Side-chain changes in an antibody Fv modelled against thioredoxin

A glutamate stands out from a helix of this Eubacteriales thioredoxin, a charged residue in a site rich in nonpolar side chains. The binder is an antibody Fv. All structures and binding effects described here are computed rather than measured, and may be mistaken.

Target sequence: MKISVTAKNYPQEVLHSEISVLVEFFAAWCAKCAMMESVVDELSEGYDGKVKICQIDIDKNKALAAEFGVGIVPTFVLFKKGKPVSAAGGILSRKVLEDMIKE

Starting Fv: VH: QVQLVESGGGVVQPGRSLRLSCAASGFTVDFTAMHWVRQAPGKGLEWVAVIYILQNSPYSVDSVKGRFTISRDNSKNTLFLQMNSLRAEDTAVYYCAKIQLFGYDDKYMNVWGQGTTVTVSS VL: QSVLTQPPSVSAAPGQKVTISCSGSSSKIDDNFVSWYQQLPGTAPKLLIYDSNKRASGIPDRFSGSKSGTSTTLGITGLQTGDEADYYCGTIDTTPARMVFGGGTKLTVL

Co-folded model of the target and the binder:
């Protein structure tokens, strides 16, 4: 299940998560983000209970996005134990995202 | 527990170089954006540079662009500021800081070191 | 130059109230989060207020923050001589992430 993240729930959903978190930074105007939606939905279903899928709207969460230095959308960041451990941006295949999750 | 300790300040002549270090404990420097902030004698706070969590795209204030470089060594949990071609106007106390303007209970969202002094004089 | 404008000084007697303003452009204040810092003489800055109106942990409730349009305000009630310090507002610029500070306000408790 995909979780919408803001500054209010970011600590609970990302920093204090017991399982790994894949975070997508996106924007409503972003065509590439729209192209990734079905891949992200499939991952959220396939990894339910194993990886938490979170989405952060960079326009509604400017300070959070700025702290990460998000330069392009979409940008995907894998968190383990509240710590970012890998990141990739742009259009990514399911296999690339799955390889990130498994690492 | 959570602490930042700057070192490497000193008195140097104009045109020389210094490298400041900022050792972190109680958190990792790769977990948040890290900043250098300076304060000239009798003056206010001036932001100097940031290194981001993502993308290795450090940014610095225009007055030091091309002369100062912020970096980090995650294996040593240490932030650096390489200062080249120093000028008298760079004289200041230099603070390293973890700054987070939002989020949960703030115990660790904002951490400043005690600063290290750089004096540039002939 | 500072793009956030603060009065250079304010003063009041013990027990009184002061406010310190911080104004800037819409992209600095209206659309963004503002923090307030206290700097006691000879010390590093200390966070008082984050997210424009939330007190940092351990900060007494006589410190408050508010935001309206392109202006934000730090309020201090029940002034004590120990409140004599420099006060800075700050925000993060949206691209790239960087801190921007106001010029600072010196509070004198008479």
């Amino acid at each position: 299940m995909k979780i919408s993240v803001t500054a209010k729930n970011y600590p609970q959903e990302v920093l204090h998560s017991e399982i790994s978190v894949l975070v997508e930074f996106f924007a409503a105007w972003c065509a590439k983000c729209a192209m990734m939606e079905s891949v992200v939905d499939e991952l959220s279903e396939g990894y339910d209970g194993k990886v938490k899928i979170c989405q952060i709207d960079i326009d509604k969460n400017k300070a959070l996005a700025a702290e990460f230095g998000v330069g392009i959308v979409p940008t995907f960041v894998l968190f383990k134990k509240g710590k970012p451990v890998s990141a990739a941006g742009g259009i990514l295949s399911r296999k690339v995202l799955e390889d990130m999750i498994k690492e | 527990q959570v602490q930042l300790v700057e070192s490497g300040g000193g008195v140097v002549q104009p045109g020389r170089s210094l490298r400041l270090s900022c050792a972190a404990s109680g958190f990792t420097v790769d977990f948040t954006a890290m900043h250098w902030v300076r304060q000239a004698p009798g003056k206010g706070l001036e932001w100097v540079a940031v290194i981001y969590i993502l993308q290795n795209s450090p940014y610095s204030v225009d007055s030091v662009k091309g002369r100062f470089t912020i970096s980090r060594d995650n294996s040593k949990n240490t932030l650096f500021l390489q200062m080249n071609s120093l000028r008298a106007e760079d004289t200041a106390v230099y603070y390293c800081a973890k700054i987070q303007l939002f989020g949960y209970d703030d115990k660790y969202m904002n951490v400043w070191g005690q600063g290290t002094t750089v004096t540039v004089s002939s | 130059q500072s793009v956030l404008t603060q009065p250079p000084s304010v003063s009041a007697a013990p027990g009184q109230k002061v406010t310190i303003s911080c104004s800037g452009s819409s992209s600095k204040i209206d659309d963004n989060f503002v923090s307030w810092y206290q700097q006691l003489p000879g010390t590093a800055p200390k966070l008082l207020i984050y997210d424009s109106n939330k007190r940092a942990s351990g900060i007494p409730d006589r410190f408050s923050g508010s935001k309206s349009g392109t202006s934000t305000t730090l309020g201090i009630t029940g002034l004590q001589t120990g409140d004599e310090a420099d006060y800075y507002c700050g925000t993060i610029d949206t691209t790239p992430a960087r801190m921007v500070f106001g010029g600072g306000t010196k509070l004198t408790v008479l």

Numbering is sequential along each chain. Binder residues are marked heavy or light, and unmarked residues belong to the target. Initially, heavy I53, heavy Q100 and heavy F102 surround the glutamate, E67. CDR-H1 lies against G82 to P84, CDR-H2 meets F68 and G69, CDR-H3 reaches A7, P11 and L15, and CDR-L3 rests on K62 and A66.

The first step is heavy F102Y + light D31G. The phenylalanine, in CDR-H3, contacts A7, A63, L64 and E67, while the CDR-L1 aspartate grazes K62. The substitutions are predicted to be neutral for affinity, so the starting design remains the parent sequence. The tyrosine keeps only A7 and L64, and the glycine has no lasting contact. An added hydroxyl appears tolerable, at least in this pairing.

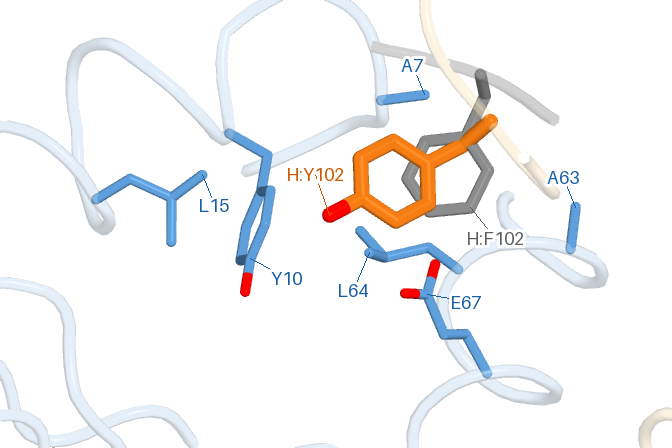
Heavy F102Y, with the old side chain in gray, the new in orange, and target residues including A7, A63, L64 and E67 in blue. Each close-up shows one of several predicted models, with close polar atoms joined by dashes; the description keeps to bonds found in a majority of the models.

In heavy Y104F + light I92V, the CDR-H3 tyrosine being replaced lies on P11 and L15, and the CDR-L3 isoleucine brushes A66. Under this variant, interaction with the target is expected to be unaffected, and neither change is kept. Both new residues reproduce the old contacts, suggesting that the nonpolar P11 and L15 patch uses the ring and has little need of the hydroxyl.

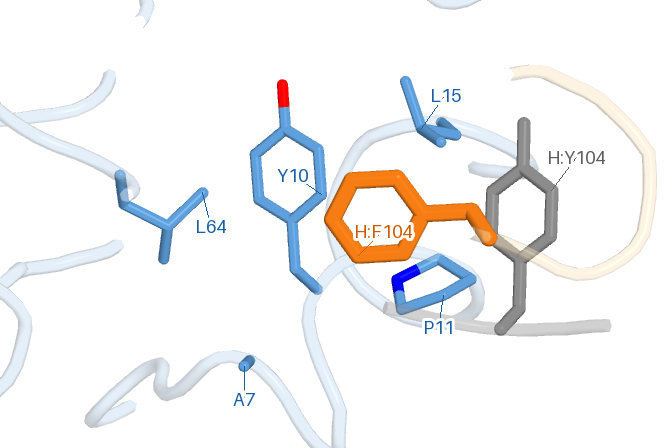
Heavy Y104F beside A7, Y10, P11, L15 and L64.

The next step combines heavy F31Q + heavy A33G + light F33Y. In CDR-H1, heavy F31 covers G82, K83 and P84, and heavy A33 just reaches E67; light F33 has no stable target contact. Following these changes, predicted binding is enhanced, and all three enter the parent sequence. Heavy Q31 hydrogen-bonds to the G82 backbone and leans on K83, the backbone of heavy G33 bonds to E67, and light Y33 stays clear. Heavy L101 also gains a backbone hydrogen bond to E67 and joins heavy Y52 against A66, while heavy Q100 loosens from E67. Removing the alanine methyl may let the glutamate approach the binder's main chain, although no single change can be credited.

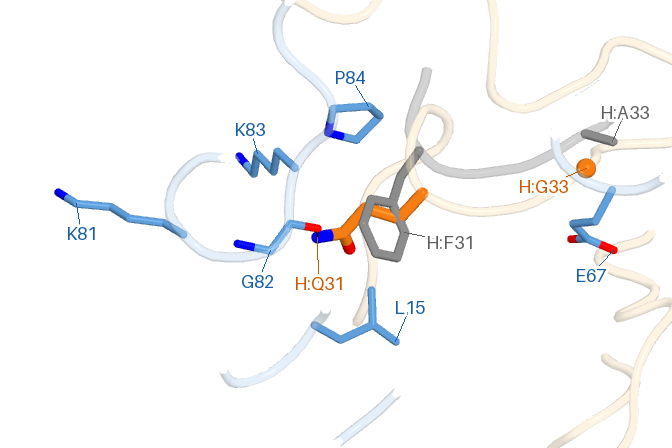
Heavy F31Q + heavy A33G with E67, G82, K83 and P84.

Heavy Q100F replaces the CDR-H3 glutamine that now only skims E67. Computed binding strength seems level with that of the parent sequence, which is retained. The phenylalanine settles against E67, heavy Y104 adds A7, and heavy Y108 reaches L15. The extra contact brings no evident gain, perhaps because a nonpolar ring offers a carboxylate little.

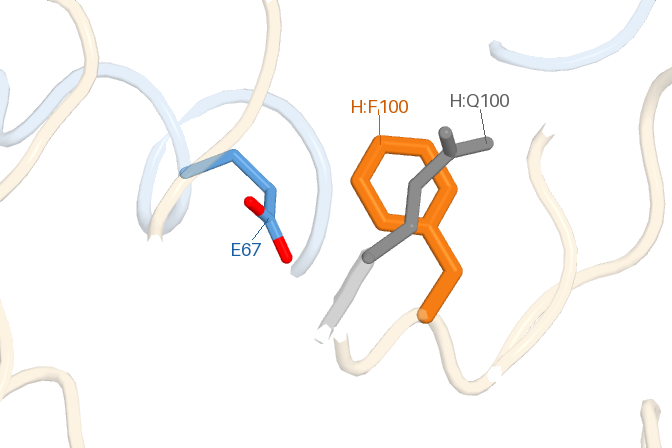
Heavy Q100F next to E67.

Heavy D30V + Y52H + L54F spans CDR-H1 and CDR-H2. Heavy D30, originally salt-bridged to K83, now grazes P84. Heavy Y52 lies along A66 to G69, and heavy L54 contacts F68, V70 and V77, with a main-chain hydrogen bond to F68. The substitutions reduce predicted affinity and are dropped. The pose shifts: the valine finds no steady partner, the histidine keeps only F68 and G69, and the phenylalanine moves to A87. Heavy L101 leaves A66 as light T94 gains A63. A ring may fit poorly in the leucine's place, but the effects cannot be separated.

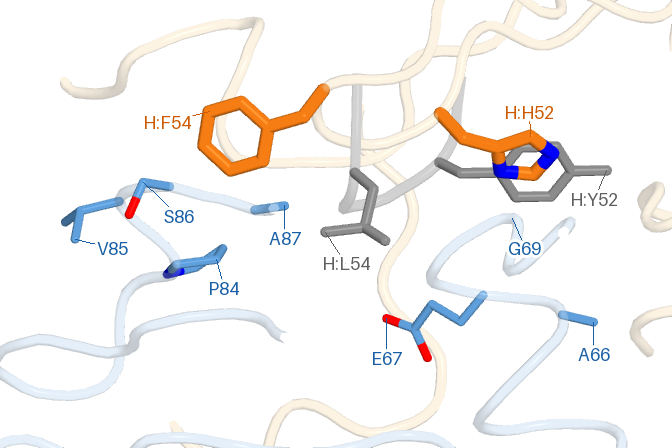
Heavy Y52H + L54F with A66, E67, G69 and P84 to A87.

Heavy Y52F alone removes the hydroxyl from the tyrosine lying along A66 to G69. Under this variant, the modelled interaction is essentially unaffected, and the parent sequence stands. Phenylalanine covers the same stretch, so the ring probably supplies the useful contact.

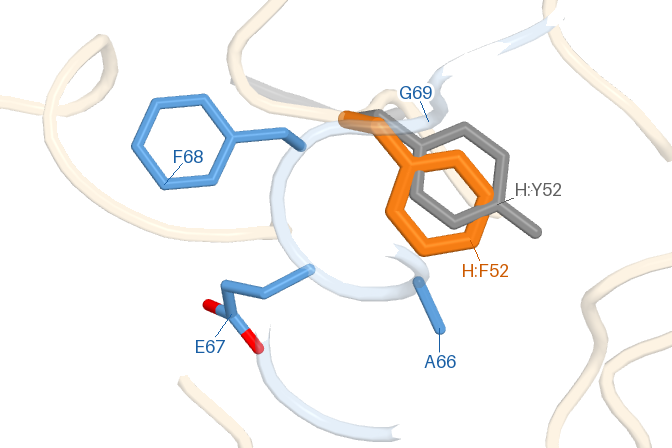
Heavy Y52F against A66, E67, F68 and G69.

Heavy T28D + D30S alters CDR-H1, where the threonine rests on K83 and the aspartate lightly touches P84. Following the pair, computed binding is enhanced, and the variant becomes the parent sequence. Heavy D28 forms a salt bridge with K83, while heavy S30 remains marginal at P84. Moving the negative charge within reach of the lysine is a plausible cause, though neither change is tested alone.

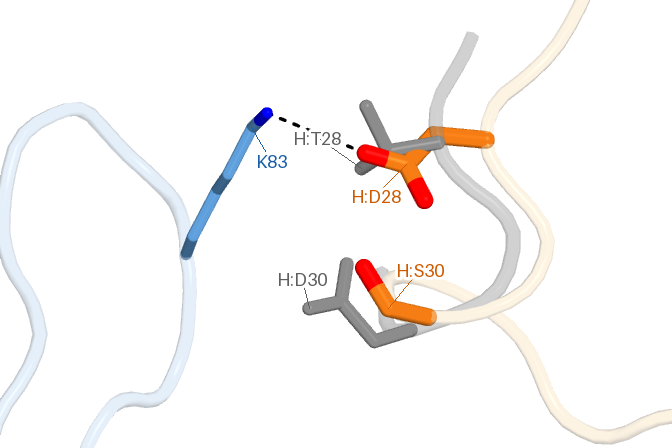
Heavy T28D + D30S near K83.

Heavy Y104P exchanges the ring on P11 and L15 for proline. Predicted binding strength is lower than for the parent sequence, and the tyrosine stays. Proline merely brushes K8, and heavy L101 loses both its A66 contact and its backbone bond to E67. The change probably uncovers the nonpolar patch while also constraining the CDR-H3 backbone.

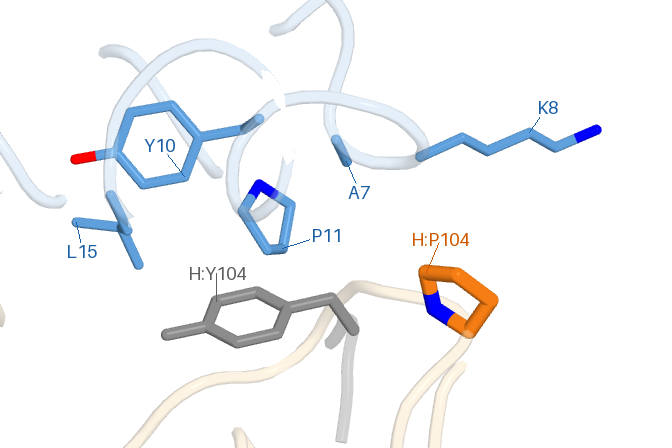
Heavy Y104P with A7, K8, Y10, P11 and L15.

Heavy S57Q concerns a CDR-H2 serine with no persistent target contact. The substitution is predicted to reduce affinity and is not adopted. Glutamine does not engage the target either, so the contacts leave this result unexplained.

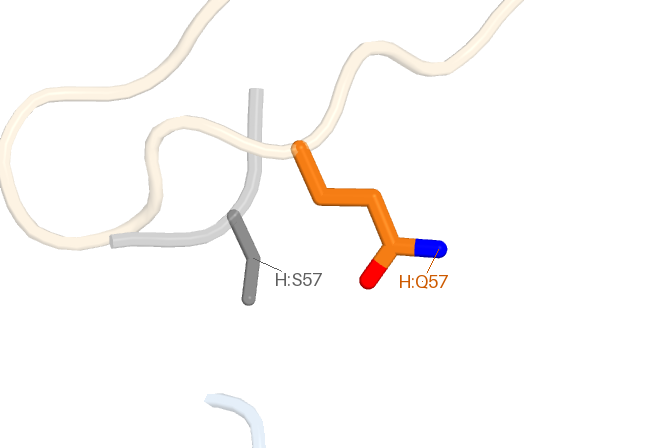
Heavy S57Q, with no target residue near enough to be drawn.

Heavy I53L + L54T changes neighbours in CDR-H2. The isoleucine contacts E67, F68 and P84, the leucine contacts F68 and V77, and their backbones pair with those of E67 and F68, respectively. Under this variant, interaction is expected to be strongly disfavoured, and the parent sequence is kept. The Fv cannot be placed reliably, so new contacts cannot be assigned. Altered branching beside a smaller, more polar residue may undermine the packing that supports the backbone pairing.

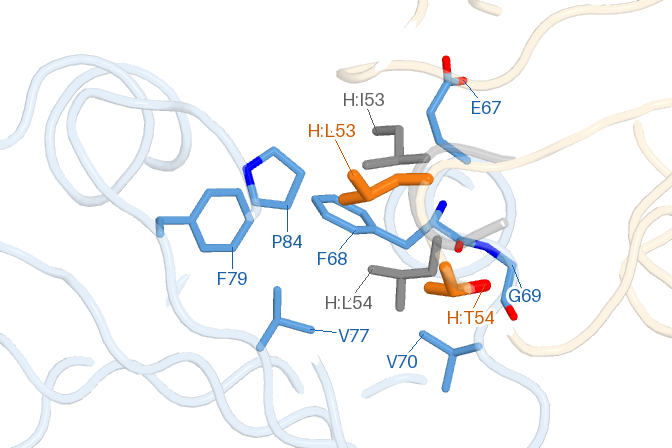
Heavy I53L + L54T laid onto the earlier design's pose, with E67, F68, V77 and P84.

In heavy G33H + I99R, the outgoing glycine bonds to E67 through its backbone, and the CDR-H3 isoleucine skims the same residue. Following these changes, modelled binding is reduced, and both are discarded. The histidine presses on E67 in place of the hydrogen bond, and the arginine, despite its complementary charge, finds no steady partner. Heavy Y52 loses E67 and heavy L101 loses packing on A66 and E67, although heavy Y104 gains H16. Crowding around the glutamate is a likely explanation.

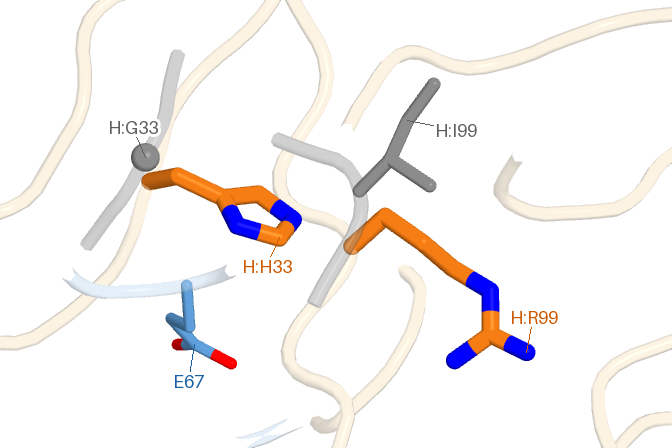
Heavy G33H + I99R around E67.

Heavy S30W + L54Y puts aromatic residues in place of the serine at the edge of P84 and the leucine seated on F68 and V77. Computed binding strength seems far lower than for the parent sequence, and neither change is retained. The Fv shifts on the target, with the tryptophan over V85 and S86 and the tyrosine against I72, A88 and G89, bonding to the G89 backbone. Heavy Q31 gains P84 and light I92 gains A66, but the heavy D28 salt bridge disappears, as do the hydrogen bonds from heavy Q31 to G82, heavy T32 to E67 and heavy position 54 to F68. The bulkier side chains appear to obtain their packing at the expense of these polar anchors.

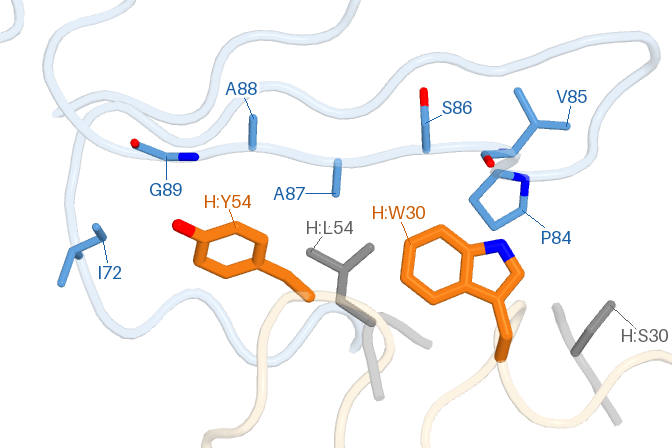
Heavy S30W + L54Y with I72 and P84 to G89.

Heavy Q100K + Y104V replaces the glutamine at the edge of E67 and the tyrosine on P11 and L15. The substitutions reduce predicted affinity, so the parent sequence carries on unchanged. The lysine only grazes E67, and the valine has no steady contact. Also lost are the heavy Q31 bond to G82 and the packing of heavy I53 on P84 and heavy L101 on E67. Valine, like proline, may be too short for the patch, though the lysine could contribute.

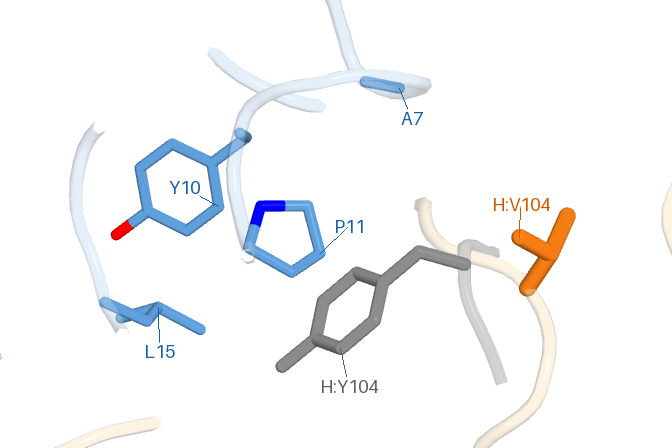
Heavy Y104V with A7, Y10, P11 and L15.

Heavy F102L makes aliphatic the CDR-H3 residue that sits among A7, Y10, A63, L64 and E67. Under this variant, interaction is expected to be disfavoured, and the phenylalanine stays. Leucine retains A7, A63 and L64 but gives up Y10 and E67, and heavy T32 and heavy G33 lose their hydrogen bonds to the glutamate. Since tyrosine is tolerated here, an aromatic ring may be needed to fill the space between these target segments.

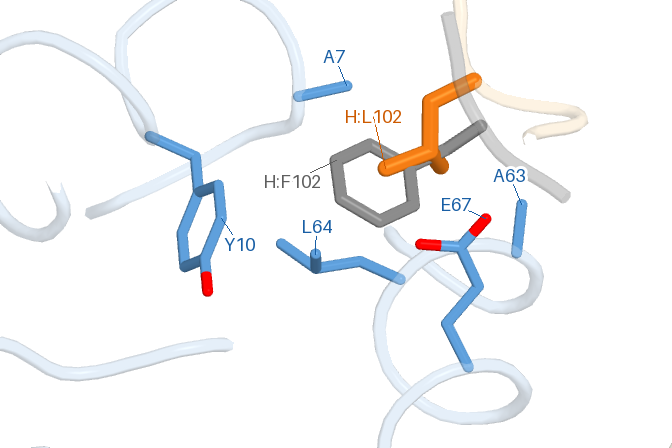
Heavy F102L among A7, Y10, A63, L64 and E67.

Heavy Q31L replaces the CDR-H1 glutamine that hydrogen-bonds to the G82 backbone. Following this change, predicted binding is enhanced, and the leucine is adopted. It forgoes the hydrogen bond and lies along P84, V85, S86 and A87, while heavy L101 leaves A66. Covering this largely nonpolar strand probably outweighs the lost bond; the starting phenylalanine, though also nonpolar, reaches only as far as P84.

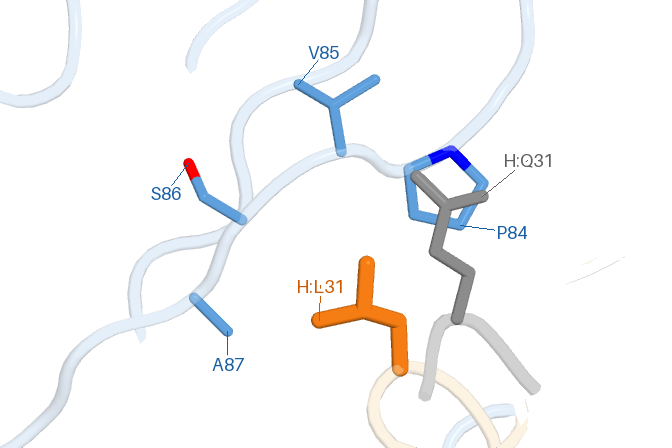
Heavy Q31L, with the old binder laid onto the new pose, beside P84, V85, S86 and A87.

This variant is the best design overall. It carries heavy T28D + D30S + F31L + A33G and light F33Y, and is predicted to bind far better than the starting Fv, with a confidently modelled interface. Its contacts have moved along the target: the backbones of heavy G33 and heavy I53 now pair with F68 and G69, heavy T32 bonds to the E67 backbone, heavy Y52 covers G69 to G71, and heavy L54 meets T75, A87 and A88. The heavy D28 salt bridge is no longer seen, and heavy K107 lies near the like charge of K83.

Final Fv: VH: QVQLVESGGGVVQPGRSLRLSCAASGFDVSLTGMHWVRQAPGKGLEWVAVIYILQNSPYSVDSVKGRFTISRDNSKNTLFLQMNSLRAEDTAVYYCAKIQLFGYDDKYMNVWGQGTTVTVSS VL: QSVLTQPPSVSAAPGQKVTISCSGSSSKIDDNYVSWYQQLPGTAPKLLIYDSNKRASGIPDRFSGSKSGTSTTLGITGLQTGDEADYYCGTIDTTPARMVFGGGTKLTVL

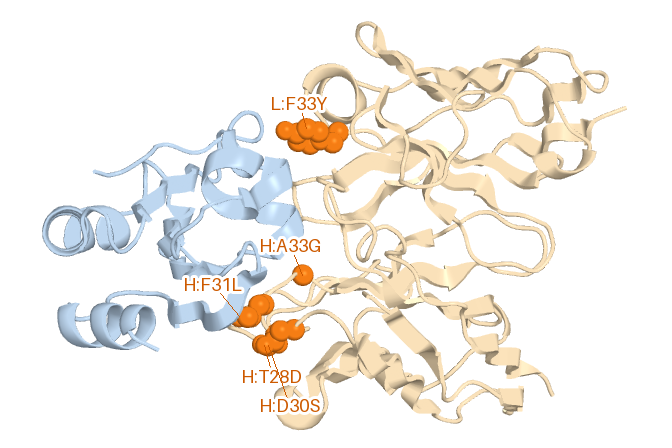
The final complex, with the target in pale blue, the binder in pale orange and side chains that differ from the start as orange spheres.

The predictions favour a binder whose heavy-chain backbone bonds to the stretch from E67 to G69, with nonpolar packing on either side and the light chain resting on K62, A63 and A66. They favour glycine at heavy 33, leucine at heavy 31 for the P84 to A87 strand, and the isoleucine and leucine pair at heavy 53 and 54. Phenylalanine or tyrosine suits heavy 52, heavy 102 over A7 and L64, and heavy 104 over P11 and L15. Aspartate at heavy 28 with serine at heavy 30 also helps, although its salt bridge depends on the pose. They disfavour smaller, nonaromatic residues at heavy 102 and 104 and glutamine at heavy 57. On the evidence of combined changes only, aromatic or small polar residues at heavy 54, bulk at heavy 33 and added positive charges beside E67 are also best avoided.